# Shaping a nanobody against a sigma-70 region 2 protein

A single phenylalanine was the only aromatic residue in the binding site, a largely helical surface of aliphatic, polar and charged side chains. The target was an RNA polymerase sigma-70 region 2 domain-containing protein from Verrucomicrobiota. All structures and effects on binding here were computed, so they are plausible estimates and not measurements.

Target sequence: MREGDANADSERMQVLLRRFEIPLLQFATRITSDRDRARDVVQKTFVKFQNNGAFQNPEPAAWLFTVCRNGALNVCRKDFLSWCGKRRR

Starting nanobody: QVQLVESGGGLVQAEGSLRLSCLVSGDFIVILDRGWYRQAPGKQREFVARINLFGRINYADSVRGRFTISKDNSKKTLYLQMGSLQPEDTAVYYCRLIYTSDYWGQGTQVTVSS

Predicted starting complex, target first:
Amino acid sequence: MREGDANADSERMQVLLRRFEIPLLQFATRITSDRDRARDVVQKTFVKFQNNGAFQNPEPAAWLFTVCRNGALNVCRKDFLSWCGKRRR
Amino acid sequence: QVQLVESGGGLVQAEGSLRLSCLVSGDFIVILDRGWYRQAPGKQREFVARINLFGRINYADSVRGRFTISKDNSKKTLYLQMGSLQPEDTAVYYCRLIYTSDYWGQGTQVTVSS
């Protein structure tokens, strides 16, 4: 990958991070009840966004929250024994 | 907020080795890119090495095969292992981090004598 290509991708992603990173973290934390696991889910959500070429998606927020929700639920399924679902609101 | 502190620079003979470290402080969730850049006197700052969000690593052609970038997320540290150093590698080396904004360290001097 050329330096210029990496910079352009990073700039586009910075806009999305600036707008959605904290809301996604708050959303994932409500599901996982664990801020560290929620951080991992959010990071993986953005990795998937870039990998799937989702920059052409006219609804990036909807995509990001859908993938984040599914990731957080998947973490809960693996760790369901302890935390997820025990806390309501 | 975000601080980047480089260390490990110094004076070394040609064909020698140095390891640069960059300690990153701040509360990060998604780091897009981490990398090393360098600036020799009278020249523009140039790309050296980068590791991106996917873990993909890229090197400038001039350092490929001689330098190795790595990271330790638990210590929040980025490394640059520099081998087979030549006088042309003499520069101030900067750590760079791309997150919601673009962050740079203060730089560390590397001087390679012949």

Numbering runs sequentially along each chain and follows no antibody scheme. At the start, the binder's CDR1 laid I29, V30 and L32 across a target surface that included L17, L25, V42 and the phenylalanine, F46. CDR2 reached target V47, Q50 and N51, while CDR3 met target Q14, L17, R18 and E21.

All mutations were in the binder. Each mutant was built from and compared with the reference, the best design so far, which was initially the starting nanobody.

## 1. Positions 50, 58 and 96

The first mutant changed R to M at position 50, N to V at position 58 and R to S at position 96, none of which touched the target steadily. It was a far poorer predicted binder and could not be placed reliably on the target. The starting contacts did not explain this.

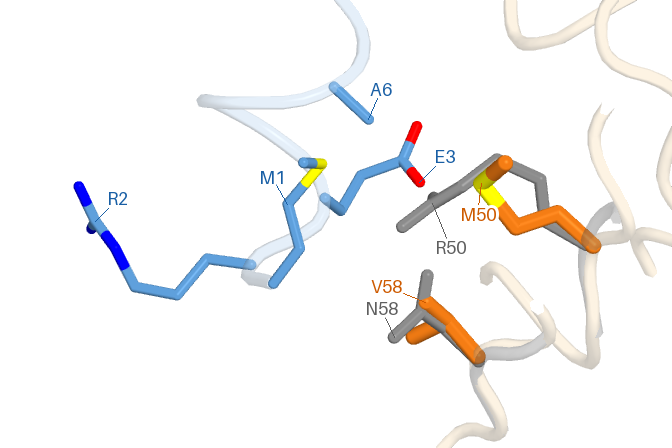
R to M at position 50 and N to V at position 58, overlaid on the reference pose, with old side chains gray, new ones orange, and target M1, R2, E3 and A6 blue. Throughout, dashed lines are the polar contacts of just the one model drawn; the text counts only contacts that most of the models share.

## 2. Positions 54 and 99

Next came F to N at position 54 and Y to R at position 99. F54 had rested on target V47, Q50 and N51, while Y99 had hydrogen-bonded to target E21 and, through the backbone, Q14. The pair was expected to help, and this mutant became the reference.

N54 hydrogen-bonded to target N51, R99 formed a salt bridge with target E21, and binder L53 gained contact with target F46. Matching amide with amide, base with acid, or both could explain the gain.

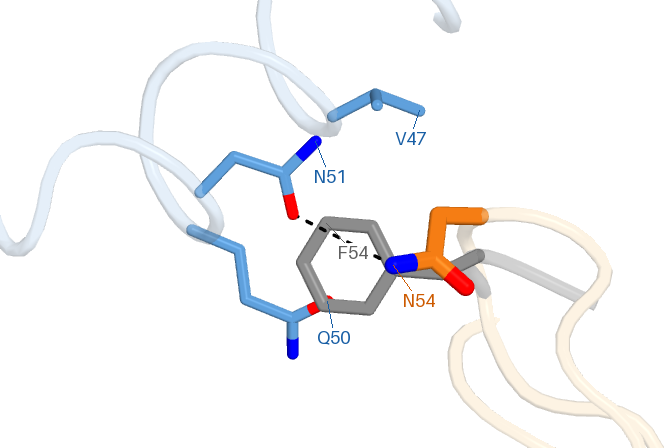
F to N at position 54, beside target V47, Q50 and N51.

## 3. Positions 33 and 52

The mutations D to S at position 33 and N to L at position 52 replaced residues with no lasting target contact. The result was a better predicted binder, and both were carried forward.

S33 still had no steady partner and L52 only grazed target Q50, but binder I29 and N54 gained packing against target Q43 and Q50, respectively. The benefit may have been indirect, through the way the loops sat.

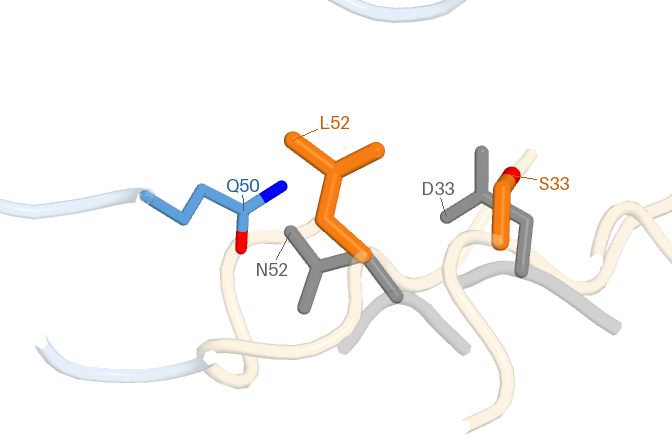
N to L at position 52 and D to S at position 33, with target Q50.

## 4. Positions 53 and 102

This mutant combined L to Y at position 53 with D to E at position 102. L53 had lain against target Q43, F46 and V47, and D102 had hydrogen-bonded to target Q14. The changes were expected to hurt.

Y53 no longer packed against target F46, and E102 only brushed target Q14. The ring may have fitted less well than leucine, or the longer acid may have overshot its partner.

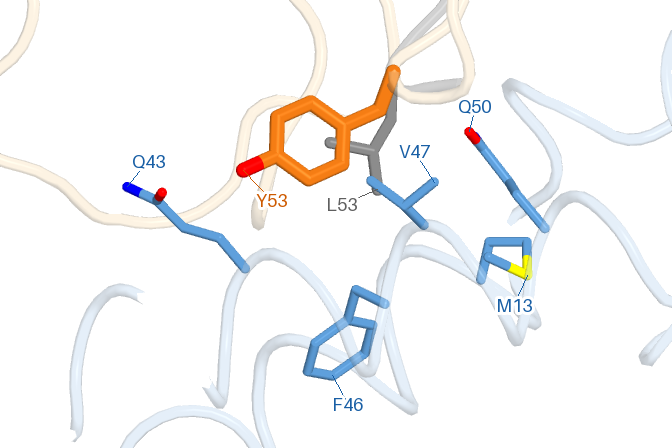
L to Y at position 53, among target Q43, F46, V47 and Q50.

## 5. Positions 32, 50 and 102

Here the mutations were L to E at position 32, R to K at position 50 and D to Q at position 102. In the reference, L32 covered target M13, Q14 and L17, R50 now paired with target E3, and D102 bonded to target Q14.

Predicted binding was much poorer, with no dependable pose. A charge placed against methionine and leucine was a plausible cause, since burying a carboxylate is costly.

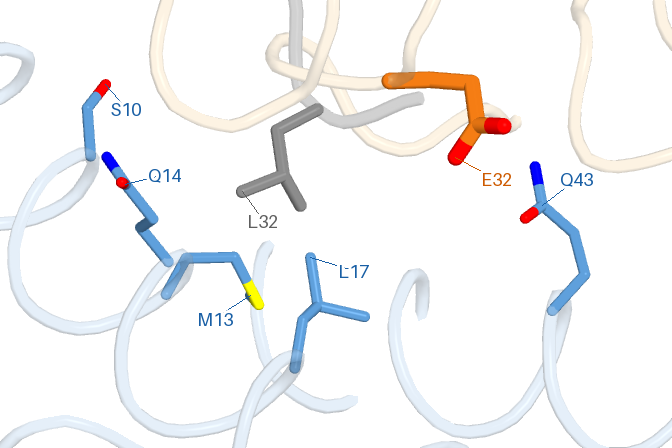
L to E at position 32, near target M13, Q14 and L17.

## 6. Positions 50 and 52

R to L at position 50 was paired with L to Q at position 52. The old residues had formed the salt bridge to target E3 and grazed target Q50, respectively. Predicted binding was essentially unchanged, so the reference stayed.

L50 had no steady contact, and Q52 lightly touched target A6 and Q50. The salt bridge therefore appeared dispensable.

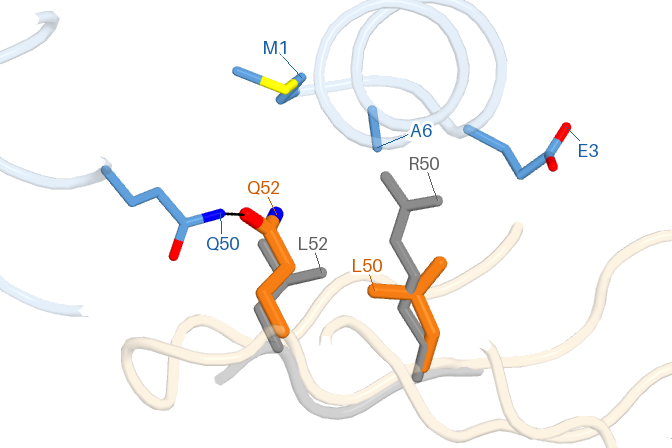
R to L at position 50 and L to Q at position 52, with target E3, A6 and Q50.

## 7. Positions 30 and 99

This mutant carried V to I at position 30 and R to A at position 99. V30 had sat on target L17 and F46, while R99 had touched target L17 and paired with E21. The combination was expected to make little difference and was not kept.

I30 added packing against target E21, V42 and Q43, whereas A99 kept only a backbone hydrogen bond to target Q14. The extra packing may have offset the lost salt bridge.

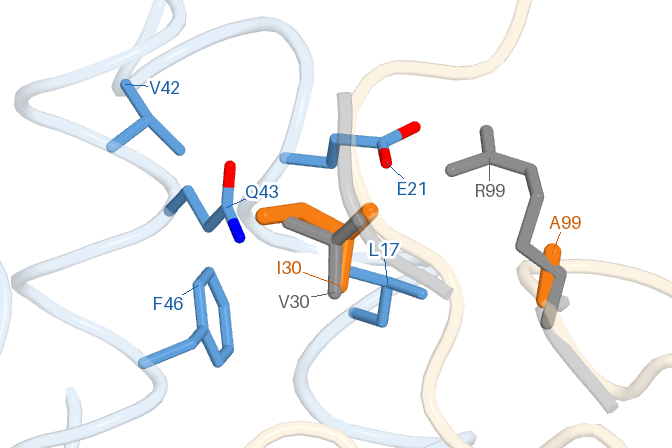
V to I at position 30 and R to A at position 99, with target L17, E21, V42 and F46.

## 8. Positions 52, 98 and 100

The changes were L to T at position 52, I to V at position 98 and T to I at position 100. L52 had skimmed target Q50, I98 had met target Q14, and T100 had leaned on target L17 and R18. This was a poorer predicted binder.

V98 and I100 kept those partners, but T52 had none, and binder I29 and R50 lost target Q43 and E3, respectively. No clear cause emerged from these contacts.

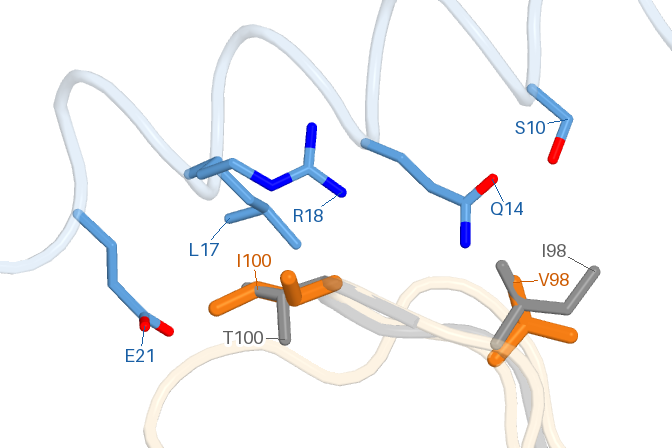
T to I at position 100 and I to V at position 98, against target Q14, L17 and R18.

## 9. Positions 27, 28 and 29

CDR1 received D to P at position 27, F to I at position 28 and I to T at position 29. D27 and F28 had held target R39 by a salt bridge and a backbone hydrogen bond, while I29 had nestled among target E21, L25, R39, V42 and Q43. The set was expected to hurt.

P27 and I28 lost hold of the target. T29 hydrogen-bonded to target E21 but left L25 and V42, probably a poor exchange for the lost packing and charge pairing.

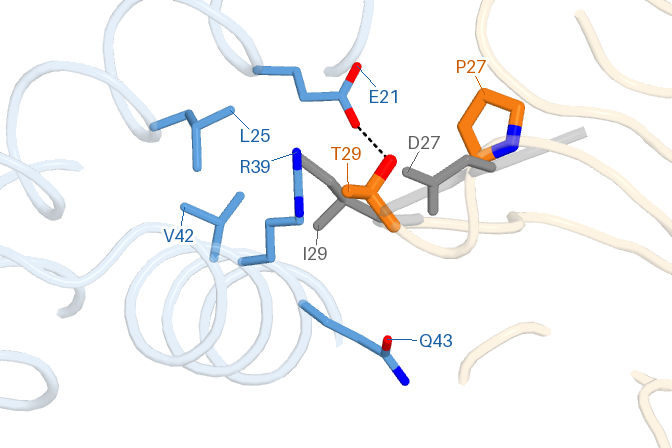
I to T at position 29 and D to P at position 27, with target E21, L25, R39 and V42.

## 10. Positions 30 and 99

V to I at position 30 returned, now with R to L at position 99. The valine had contacted target L17 and F46, and the arginine had bridged to target E21. The mutant was a poorer predicted binder.

L99 kept only the backbone bond to target Q14, I30 lacked the one to target E21, and binder D27 lost target R39. Only position 99 differed from mutant 7, so leucine served worse than alanine, perhaps by putting nonpolar bulk near an acid.

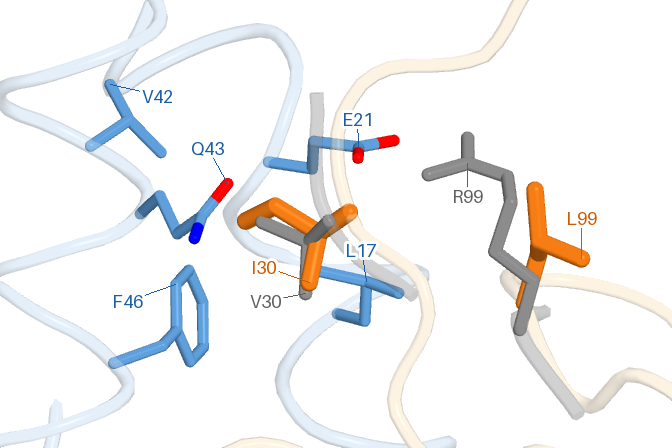
V to I at position 30 and R to L at position 99, with target L17, E21 and F46.

## 11. Positions 29, 32 and 100

This mutant joined I to L at position 29, L to Q at position 32 and T to L at position 100. I29 had occupied the patch around target L25 and V42, L32 had covered target M13, Q14 and L17, and T100 had met target L17 and R18. The mutations were expected to hurt greatly.

The nanobody took a different pose, with L29 near target M13 and F46, Q32 bonded to target Q43, and L100 on target E21 and Q43. Losing a hydrophobic anchor at position 32 may have allowed the shift.

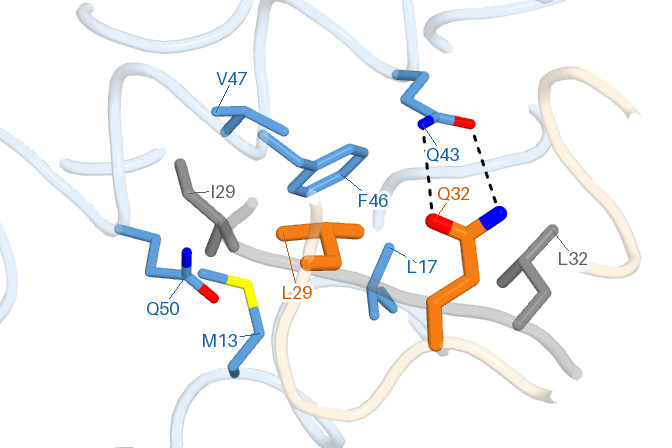
I to L at position 29 and L to Q at position 32, with the old binder overlaid on the new pose near target M13, Q43 and F46.

## 12. Positions 30 and 53

V to S at position 30 and L to Q at position 53 both replaced residues that touched target F46. Predicted binding was poorer.

S30 still reached target L17 and E21, and Q53 kept target V47, but neither packed against the phenylalanine. Polar side chains probably made poor cover for its ring.

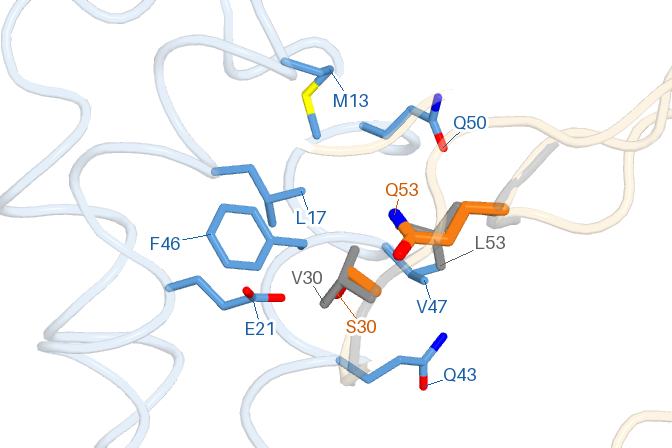
V to S at position 30 and L to Q at position 53, around target L17, F46 and V47.

## 13. Positions 53 and 99

L to W at position 53 came with R to Y at position 99. L53 had contacted target Q43, F46 and V47, and R99 had paired with target E21. This was a much poorer predicted binder.

W53 spread over target M13, F46, V47 and Q50, but binder N54 lost its hydrogen bonding to target Q50. Y99 replaced the salt bridge with a hydrogen bond. Crowding in CDR2 and the lost charge may both have contributed.

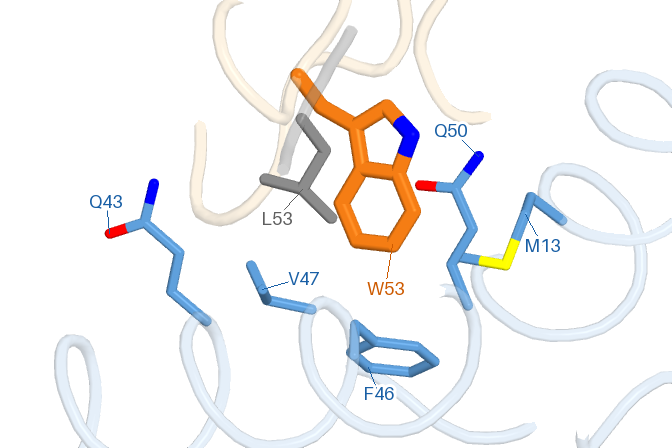
L to W at position 53, with target M13, F46, V47 and Q50.

## 14. Positions 29 and 50

The next pair was I to F at position 29 and R to W at position 50. I29 had filled the patch by target L25 and V42, and R50 had bridged to target E3. Together they were expected to hurt badly.

F29 left target V42 and reached I22 and R35, while W50 scarcely met target E3. Binder D27 lost target R39, and V30 lost target F46, suggesting that the larger ring displaced CDR1.

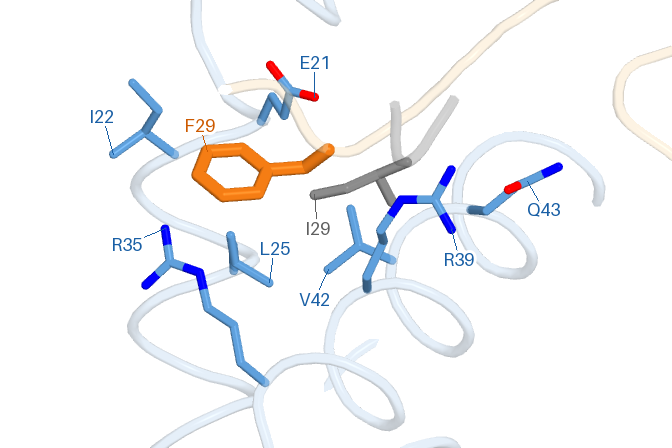
I to F at position 29, among target I22, L25, R35, R39 and V42.

## 15. Positions 32, 52 and 100

This mutant had L to M at position 32, L to K at position 52 and T to I at position 100. L32 and T100 had shared target L17, while L52 had only grazed target Q50.

It was a far poorer predicted binder, and its placement was too uncertain to assign a cause. Isoleucine at position 100 had also appeared in mutant 8, but was never tested alone.

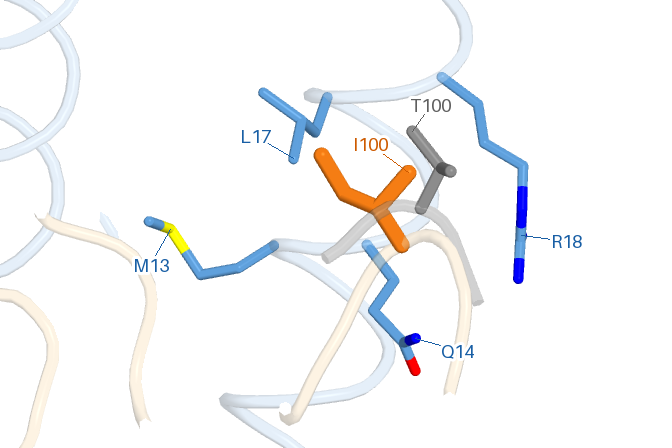
T to I at position 100, overlaid on the reference pose by target Q14, L17 and R18.

## 16. Positions 29, 32 and 53

The mutations were I to V at position 29, L to S at position 32 and L to I at position 53. Between them, the old residues had covered target M13, L17, L25, V42, F46 and V47. The set was expected to hurt severely.

No trustworthy pose emerged. Serine was the sharpest chemical change and a likely contributor, although the two subtler swaps could also have spoiled the fit.

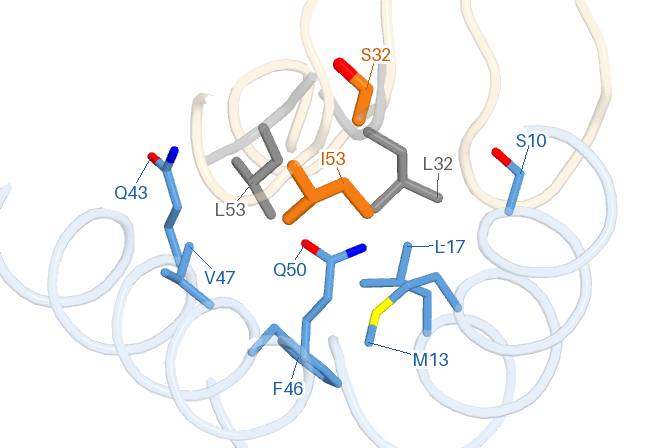
L to I at position 53 and L to S at position 32, with target M13, L17, F46 and V47.

## 17. Positions 28, 98 and 102

This mutant combined F to Y at position 28, I to T at position 98 and D to L at position 102. F28 had made a backbone bond to target R39, while I98 had packed against target Q14 and D102 had hydrogen-bonded to it. It was a better predicted binder and became the reference.

Y28 kept the backbone bond, and L102 barely reached target Q14. T98 retained its packing and added a hydrogen bond to target D9, which binder L32 and S33 now also contacted. Recruiting this aspartate plausibly explained the gain, though no mutation was isolated.

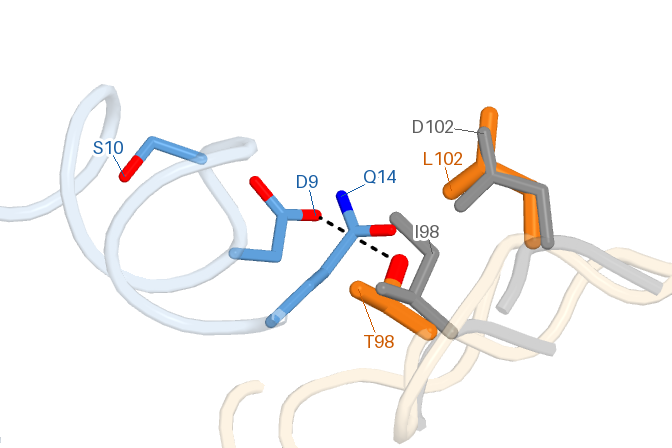
I to T at position 98 and D to L at position 102, near target D9 and Q14.

## 18. Positions 30, 52 and 102

The changes were V to G at position 30, L to N at position 52 and L to T at position 102. In the new reference, V30 lay on target L17 and F46, L52 rested on target D5 and A8, and L102 brushed target Q14. Predicted binding was far poorer.

G30 made only a backbone bond to target Q43, N52 lost contact, and T102 remained marginal. Binder D27 and Y28 also released target R39. Glycine may have both removed packing and loosened CDR1.

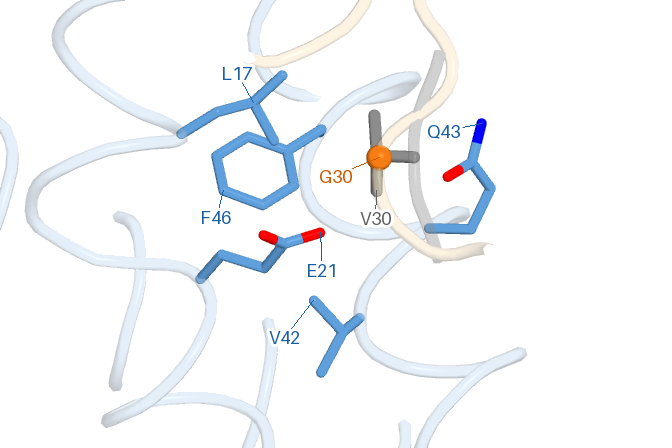
V to G at position 30, with target L17, Q43 and F46.

## 19. Positions 96 and 99

R to A at position 96 and R to Y at position 99 replaced arginines that formed salt bridges with target D9 and E21, respectively. The pair was expected to hurt a great deal.

A96 had no steady contact, Y99 hydrogen-bonded to target E21, and binder D27 lost target R39. Weaker charge pairing was the likely reason.

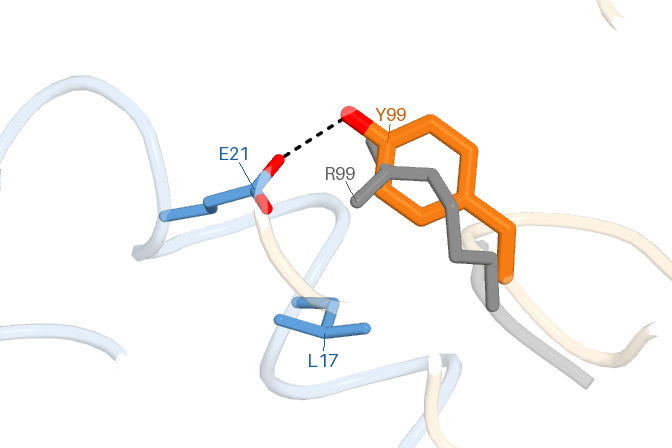
R to Y at position 99, beside target L17 and E21.

## What the target favored

The best design was mutant 17, which also carried the mutations of mutants 2 and 3. It was a far better predicted binder than the start, with a confidently modelled interface.

Final sequence: QVQLVESGGGLVQAEGSLRLSCLVSGDYIVILSRGWYRQAPGKQREFVARILLNGRINYADSVRGRFTISKDNSKKTLYLQMGSLQPEDTAVYYCRLTRTSLYWGQGTQVTVSS

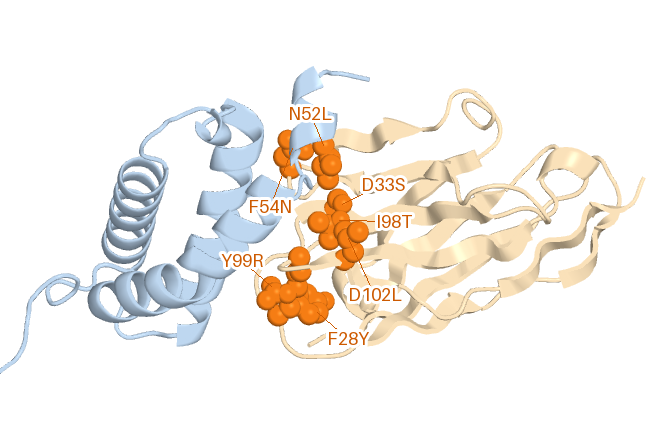
The final complex, with the target pale blue, the binder pale orange and side chains that differ from the start as orange spheres.

The predictions favored a core of medium-sized aliphatic side chains: I29 on target L25 and V42, V30 on target L17 and F46, L32 on target M13 and L17, and L53 on target F46 and V47. Isoleucine also seemed acceptable at position 30.

Around that core, they favored complementary charges and hydrogen bonds. Binder D27 paired with target R39, R99 with target E21, and N54 with target N51, while T100 lay against target L17 and R18. Binder S33, T98, R50 and R96 surrounded target D9 with hydroxyls and positive charges.

Because mutations always came in groups, advice on any one position remained an inference. The predictions argued against polar residues or glycine in the core, aromatic rings at positions 29 and 53, and tyrosine or leucine at position 99. Every mutant that replaced binder L32 or R96 was a far poorer predicted binder, which favored leaving both in place.